# A helical minibinder on a charged face of a DinB-like protein

Exposed charges and polar loops pose a hard problem in recognition: water already satisfies them, so a binder must replace whatever solvation it strips away. The site in this case, on a DinB-like domain-containing protein from the Terrabacteria group, mixed many carboxylates with arginines, histidines and a little nonpolar surface.

Target sequence: MTVDDLQTLVTDYNRGVAEVDSVIAAVPAALMDASIDGEWSPRMVIHHLADSETNSYVRLRRLLAEESGTTIQGYDEARWAKAPELGYESAPIEESLAVFRAVRAASSAVLARLSLEDFSRRGVHTDSGDYSLQDWLRIYAAHALEHADQIRRAATN

The starting design was a 72-residue minibinder: MDDDLDLSDPDVRYLYHSGADDSQARLRFIRRAREKGATDEEADELRAAFERDRLAFVRLAARVLARLRRAR

Folding the sequences together gives this model.
Amino acid sequence: MTVDDLQTLVTDYNRGVAEVDSVIAAVPAALMDASIDGEWSPRMVIHHLADSETNSYVRLRRLLAEESGTTIQGYDEARWAKAPELGYESAPIEESLAVFRAVRAASSAVLARLSLEDFSRRGVHTDSGDYSLQDWLRIYAAHALEHADQIRRAATN
Amino acid sequence: MDDDLDLSDPDVRYLYHSGADDSQARLRFIRRAREKGATDEEADELRAAFERDRLAFVRLAARVLARLRRAR
């Protein structure tokens, strides 16, 4: 990974909240629960963003603070989305948005303190194996932008 | 034989790790592949693999990516 690659990924990571906020503001109330082609509704995506971001929070801190080879616990996102107690289909979105924003802000502050060599730190993902901090950043830099696009697409159909 | 994923390729590595956790990432991959020229047959195969086995999906998706890159 080059310094330019890192700067691009951090820029993408840091713009994720603004992109999510922008697309949510544009969702008509009638389309908050719309689903297209088996994809989640905007409401469900928003709850997923909170849960995914919370998992990313712990992963980042494990990679930085724990021994090389630390466990990066995977989870079944679809199963979480179907658990009725987690409220994906009907719960108000405000608490999940607050979690997403706060967690991303805290992790963004951590990222700003890192050097290029930190991104070689490694753990082992329970499902996919070898997992570096570079892998973490590539995933989570894209994640909010991809889900913002998913929300935007649902809101325009 | 392992139709081994080329984990030195950033796009394959991204797909490999994101596809392990994020089933919605797999659906988005299929949509984007269609936009870039994936055939109806390739999209149907990807959907079938998605339902069967996460790793089967990722292996097939990597082959589709390689084909789309060569076709450009």

All structures and binding outcomes described here came from prediction, and none was measured.

At the start, binder helix 1 laid R13, Y14, Y16 and H17 along the target from S128 to A142. The turn that followed met target E77, and helix 2 presented R28, R31 and R32 to target E39, E146 and D149. Each trial mutated the best design so far, called the parent.

## Helix 1 and the adjoining turn

Trial 1, P10→W + Y16→T, seemed in prediction to hurt binding severely. Binder P10 had only grazed target R138, while Y16 had rested on target S128 and hydrogen-bonded to its backbone. The variant could not be placed reliably, so the cost of the bulky indole could not be separated from that of the lost phenol.

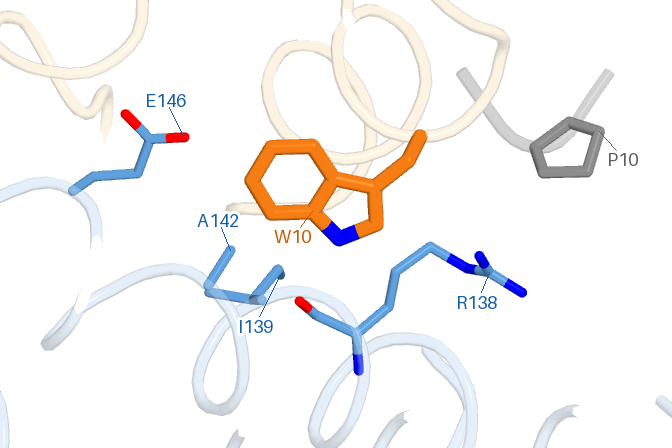
P10→W laid onto the parent's pose, with the old side chain gray, the new one orange, and target R138, I139, A142 and E146 blue. The close-ups each come from a single predicted structure, whose polar contacts are dashed; some don't hold up in repeat predictions, and the text doesn't count them.

The Y16→F + H17→N variant of trial 2 was about equal to the parent in predicted binding and was not kept. F16 lost the hydrogen bond but still lay against target S128. N17 gave up histidine's packing, yet hydrogen-bonded to target S128 and D135. Neither the hydroxyl nor the imidazole appeared essential in this pairing.

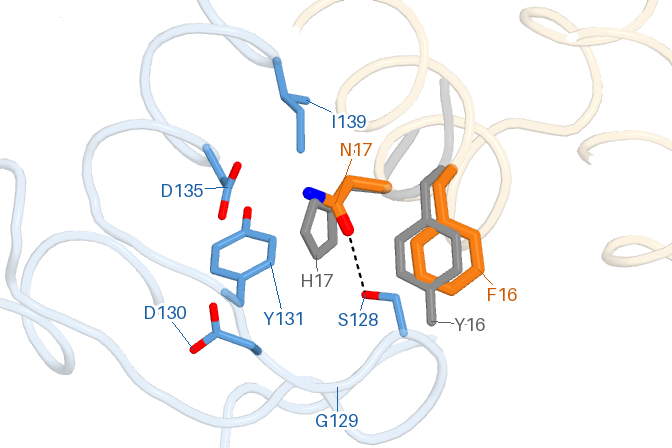
Y16→F and H17→N beside target S128, D130, Y131 and D135.

Following P10→W + Y16→Q in trial 3, the binder was predicted to bind far more weakly. Again no dependable pose emerged. Tryptophan may have crowded the helix carrying target R138, but this trial, like the first, also removed the ring at binder position 16.

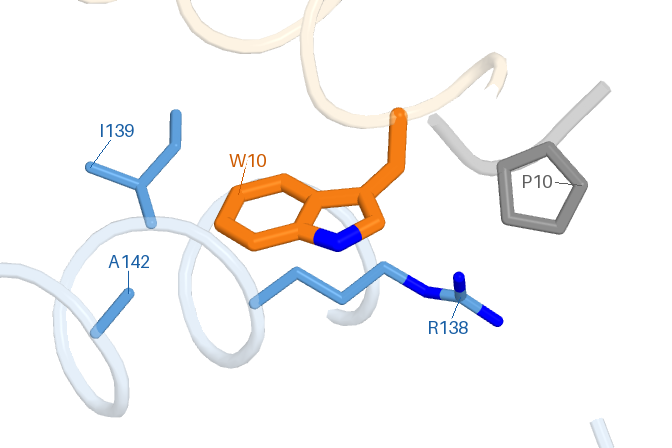
P10→W near target R138, I139 and A142.

As for A20→V + D21→N in trial 4, the design ended up binding better in the model and became the parent. Valine settled against target D127 and S128, which alanine had scarcely reached. D21 had formed a salt bridge with target R59 and a hydrogen bond with H125, but sat close to the like-charged D127; neutral N21 hydrogen-bonded to S128. Closer packing, relief of repulsion or both could explain the gain.

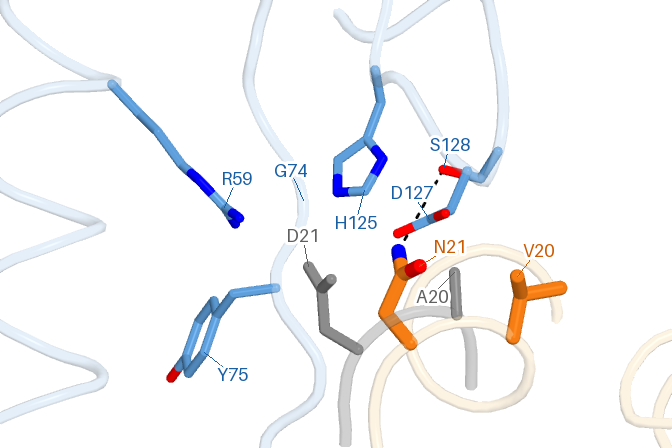
A20→V and D21→N among target R59, H125, D127 and S128.

In trial 5, predicted binding by the N21→H + L27→N variant trailed that of the parent. H21 leaned on target D127 instead of hydrogen-bonding to S128, and N27 lost leucine's contact with target E39. Either loss could have been responsible.

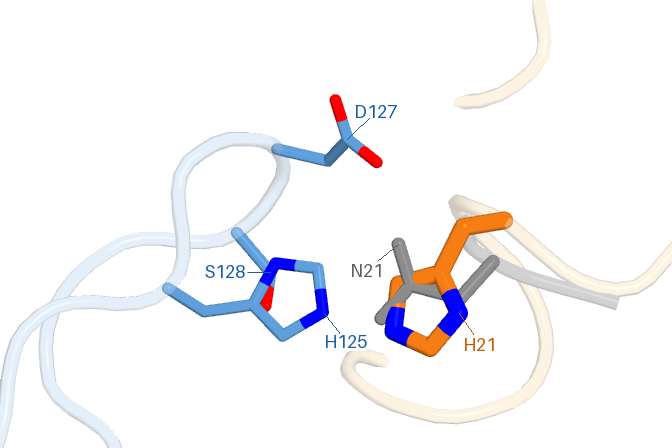
N21→H beside target H125, D127 and S128.

The interface computed for D22→E in trial 6 was likely better than the parent's, and the mutation was carried forward. Both acids lay against target E77 despite the shared charge, so this loop residue's own contacts did not explain the gain. The extra methylene may have let the turn settle: binder N21 now touched target H125, and the backbones of binder S23 and Q24 bonded to E77, although Q24 lost its hydrogen bond to target W40.

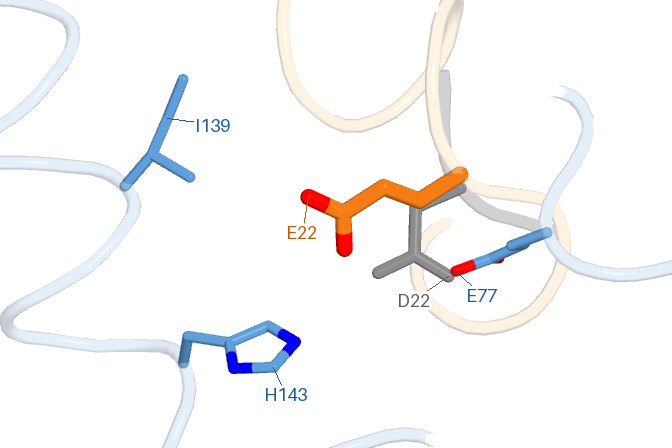
D22→E with target E77, I139 and H143.

## Across the face formed by helices 1 and 2

Trial 7, N21→H + R31→M, appeared to damage predicted binding badly. In the parent, N21 hydrogen-bonded to target H125 and S128, while R31 paired with target D149 and lay along R153. Methionine could not form that salt bridge, and histidine may have fitted poorly, but the pose was too uncertain to tell.

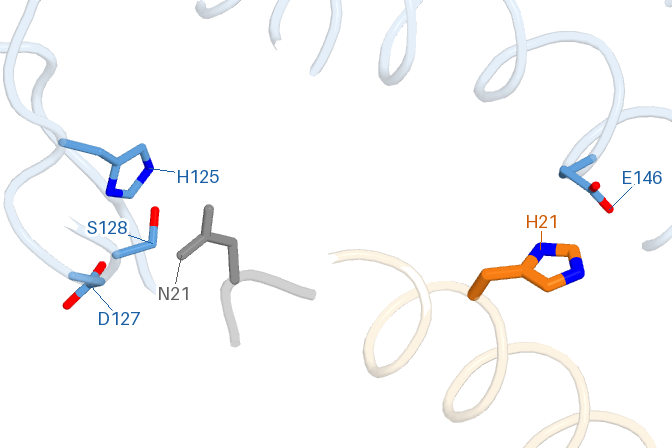
N21→H laid onto the parent's pose, with target H125, D127 and S128.

The Y14→V + R28→N variant of trial 8 was a much weaker binder in prediction. Y14 had covered target R138, I139 and A142, whereas valine reached only R138. Short, neutral N28 lost the salt bridge to target E146. Nonpolar burial and charge pairing thus declined together, and both plausibly mattered.

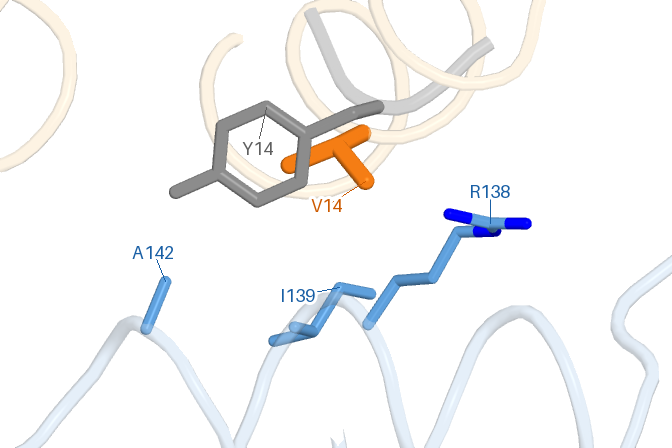
Y14→V against target R138, I139 and A142.

After S23→I + R32→Q in trial 9, modelled binding was far weaker. S23 had hydrogen-bonded to target E77 through both side chain and backbone, while isoleucine merely brushed E77 and A78. Q32 lost arginine's salt bridges to target E146 and D149, and binder N21 slipped off target H125. Polar anchoring was weakened at separate points along helix 2.

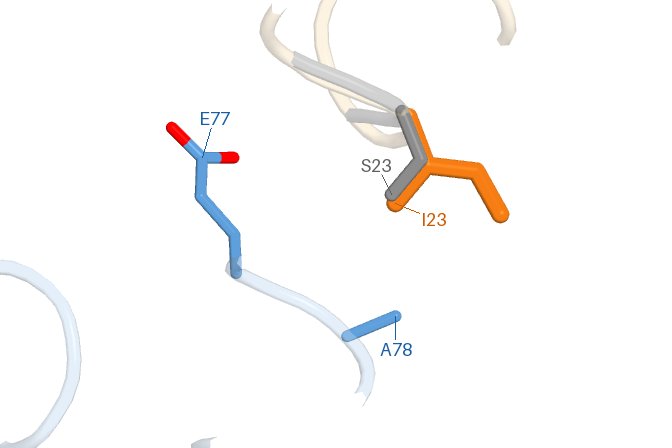
S23→I beside target E77 and A78.

With Y16→S + V20→E in trial 10, the binder ended up far worse in predicted binding. Serine hardly reached target S128, and E20 left valine's place on D127 and S128 for the fringe of E77 and A78. The pose shifted, taking binder N21 from target H125 to E77. Repulsion between the new carboxylate and D127 was a plausible cause, alongside the missing ring.

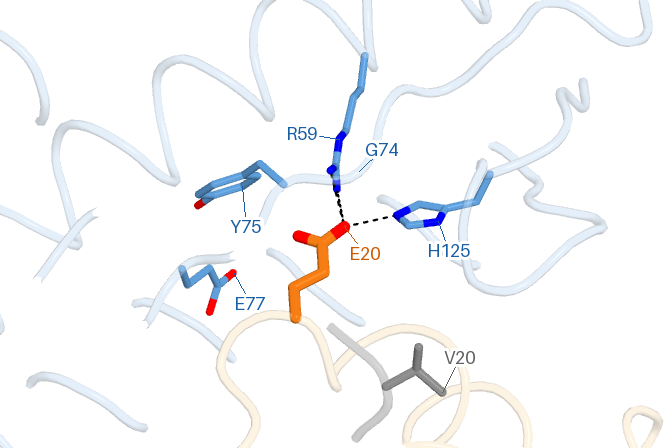
V20→E with the parent laid onto the new pose, near target R59, Y75, E77 and H125.

Computed binding by the H17→W + N21→T variant of trial 11 fell far behind the parent's. Tryptophan spread over more of the target, adding H125 and I139, but forfeited histidine's hydrogen bonds to S128 and the D130 backbone. T21 lost those to H125 and S128. Broader packing apparently could not repay the loss of this polar network.

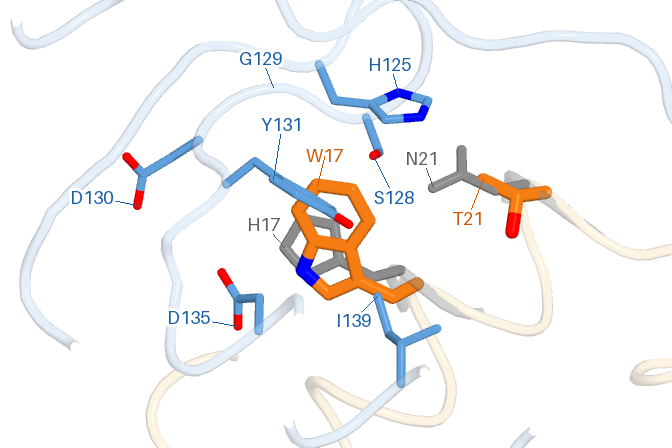
H17→W and N21→T among target H125, S128, D130, Y131 and I139.

## Helix 2 and the target's carboxylates

Trial 12, R32→G, gave a modelled interface that was likely worse than the parent's. The salt bridges to target E146 and D149 vanished, and a new hydrogen bond from binder Y14 to E146 did not compensate. This lone mutation isolated the value of R32, although glycine's low helix propensity may have added to the cost.

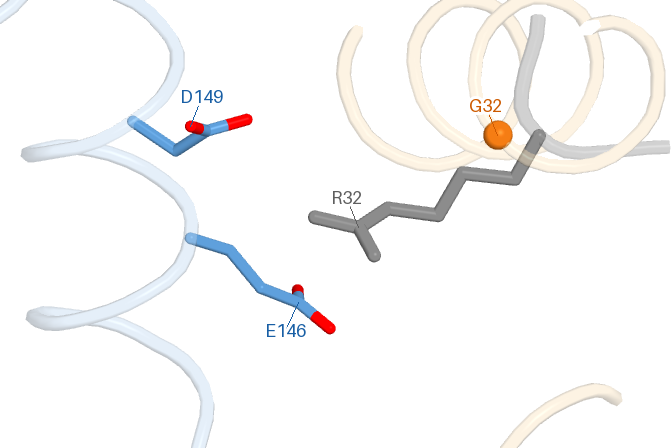
R32→G opposite target E146 and D149.

In trial 13, P10→S + R32→E seemed to hurt predicted binding. Serine lost proline's faint contact with target R138, E32 found no lasting partner, and the binder's backbone bonds to target E77 lapsed. Since charge reversal fared much as glycine had, the missing salt bridges probably counted for more than added repulsion.

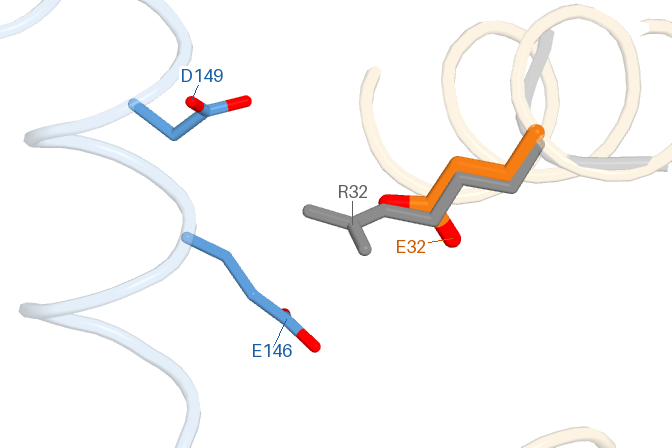
R32→E opposite target E146 and D149.

The R32→K + R54→H variant of trial 14 was predicted to be a far weaker binder. Lysine held target E146 but not D149, and H54, on binder helix 4, lost arginine's salt bridge to target D127. Binder N21 also abandoned target H125 and S128 for Y75, E77 and D127. Removing the R32 side chain altogether had cost less, which suggested a role for R54 without isolating it.

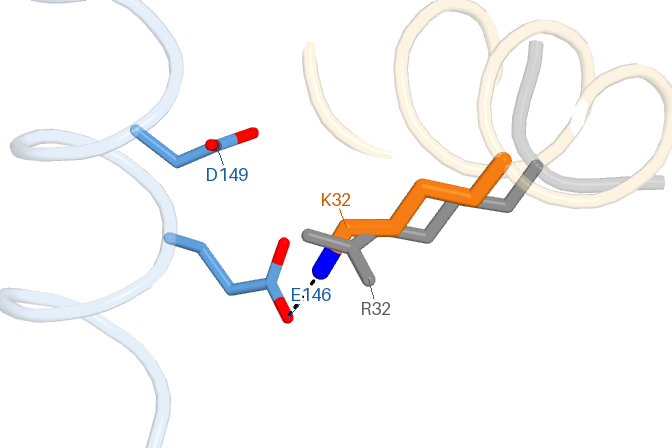
R32→K opposite target E146 and D149.

Following Q24→H + R31→Q in trial 15, the design was expected to bind much more weakly. Q24 had rested on target W40 and hydrogen-bonded to Q150 and, through its backbone, E77. A rigid imidazole may not have reproduced that fit, and Q31 lacked the charge to pair with target D149. No trustworthy pose was available to distinguish these effects.

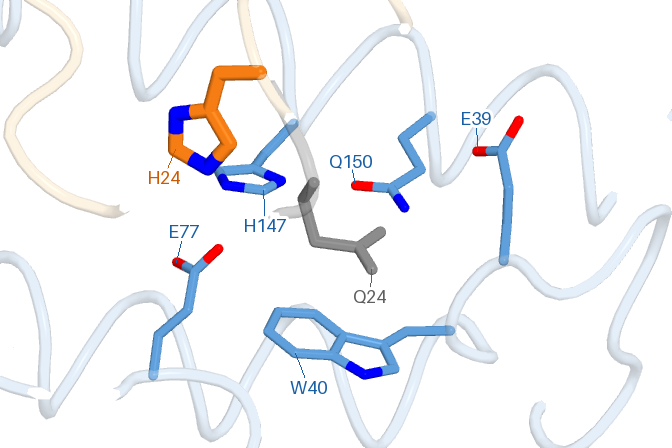
Q24→H laid onto the parent's pose, with target E39, W40, E77 and Q150.

## The target's D127 loop and neighbouring strand

As for Y16→H + L55→Y in trial 16, predicted binding improved, and the variant became the parent. H16 preserved tyrosine's packing and hydrogen bond at target S128. L55 had made no consistent contact, but Y55 reached from helix 4 to lie on target D127 and bond to its backbone. That foothold offered the simplest explanation, though neither mutation was tried alone. Elsewhere, contacts with target I139, W40 and E39 returned as the backbone bonds to E77 disappeared.

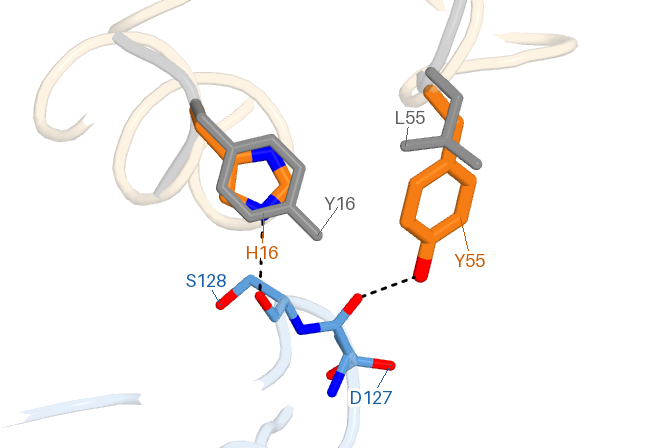
Y16→H and L55→Y around target D127 and S128.

For R13→E + R31→L in trial 17, the computed interface was likely far worse than the parent's. R13 had formed salt bridges with target D130 and D135, and R31 by now paired with target E39. The variant had no reliable placement, consistent with setting an acid against acids while removing another charge pair.

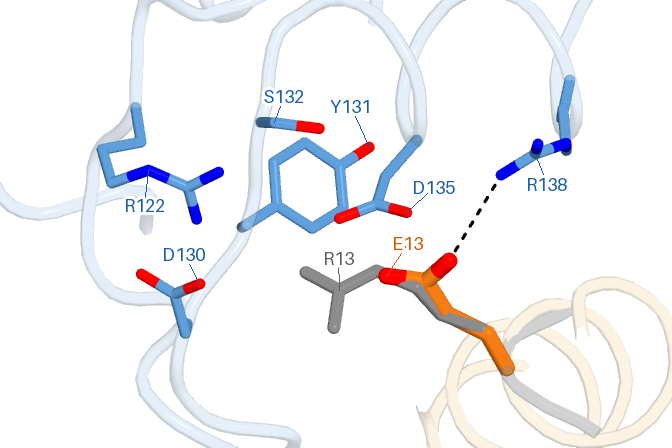
R13→E near target R122, D130, D135 and R138.

Trial 18, H17→K + S23→N, appeared to weaken modelled binding greatly. Lysine bonded to the backbones of target S128 and D130 but lost the ring's packing against S128, Y131, D135 and I139. S23 was already marginal in this parent, and N23 made no lasting contact. Binder V20 also left target D127 and S128, and Y14 left target A142, suggesting that helix 1 had loosened.

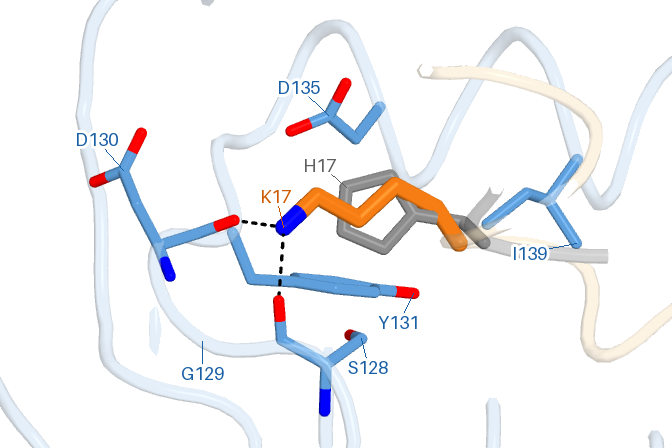
H17→K among target S128, D130, Y131, D135 and I139.

## The interface as a whole

The best design came from trial 16 and carried Y16→H + A20→V + D21→N + D22→E + L55→Y. Its interface was confidently modelled, and its predicted binding far surpassed that of the start.

Final sequence: MDDDLDLSDPDVRYLHHSGVNESQARLRFIRRAREKGATDEEADELRAAFERDRYAFVRLAARVLARLRRAR

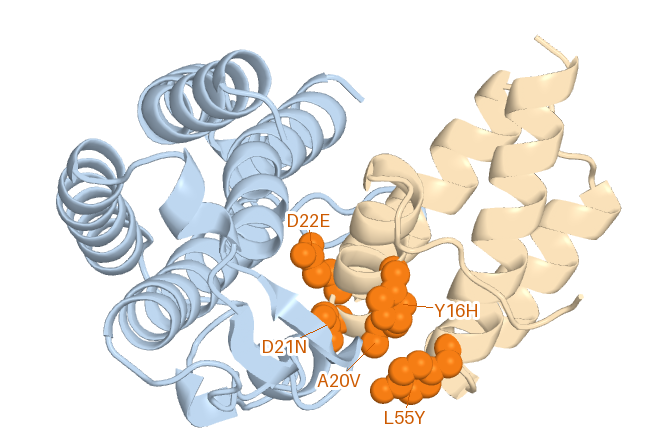
The final complex, with the target pale blue, the binder pale orange and side chains that differ from the start as orange spheres.

The predictions favored arginines facing the target's acids: binder R13 at D130 and D135, R28 at E146, R31 at E39 or D149, R32 at E146 and D149, and R54 at D127. Of these, only R32 was tested alone. Between the charges, they favored an aromatic Y14 over target R138, I139 and A142, and the amide of Q24 beside target W40 and Q150. In the binder's turn, glutamate was preferred to aspartate at position 22.

Around target D127 and S128, the preferred binder had a ring at 16, a compact hydrogen-bonding residue at 17, a small nonpolar group at 20, a neutral amide at 21 and tyrosine at 55. Mostly on the evidence of paired mutations, the predictions argued against replacing the arginines, placing acids beside target D127, putting tryptophan at binder position 10, using tryptophan or lysine at 17, or trading well-placed hydrogen bonds for bulk.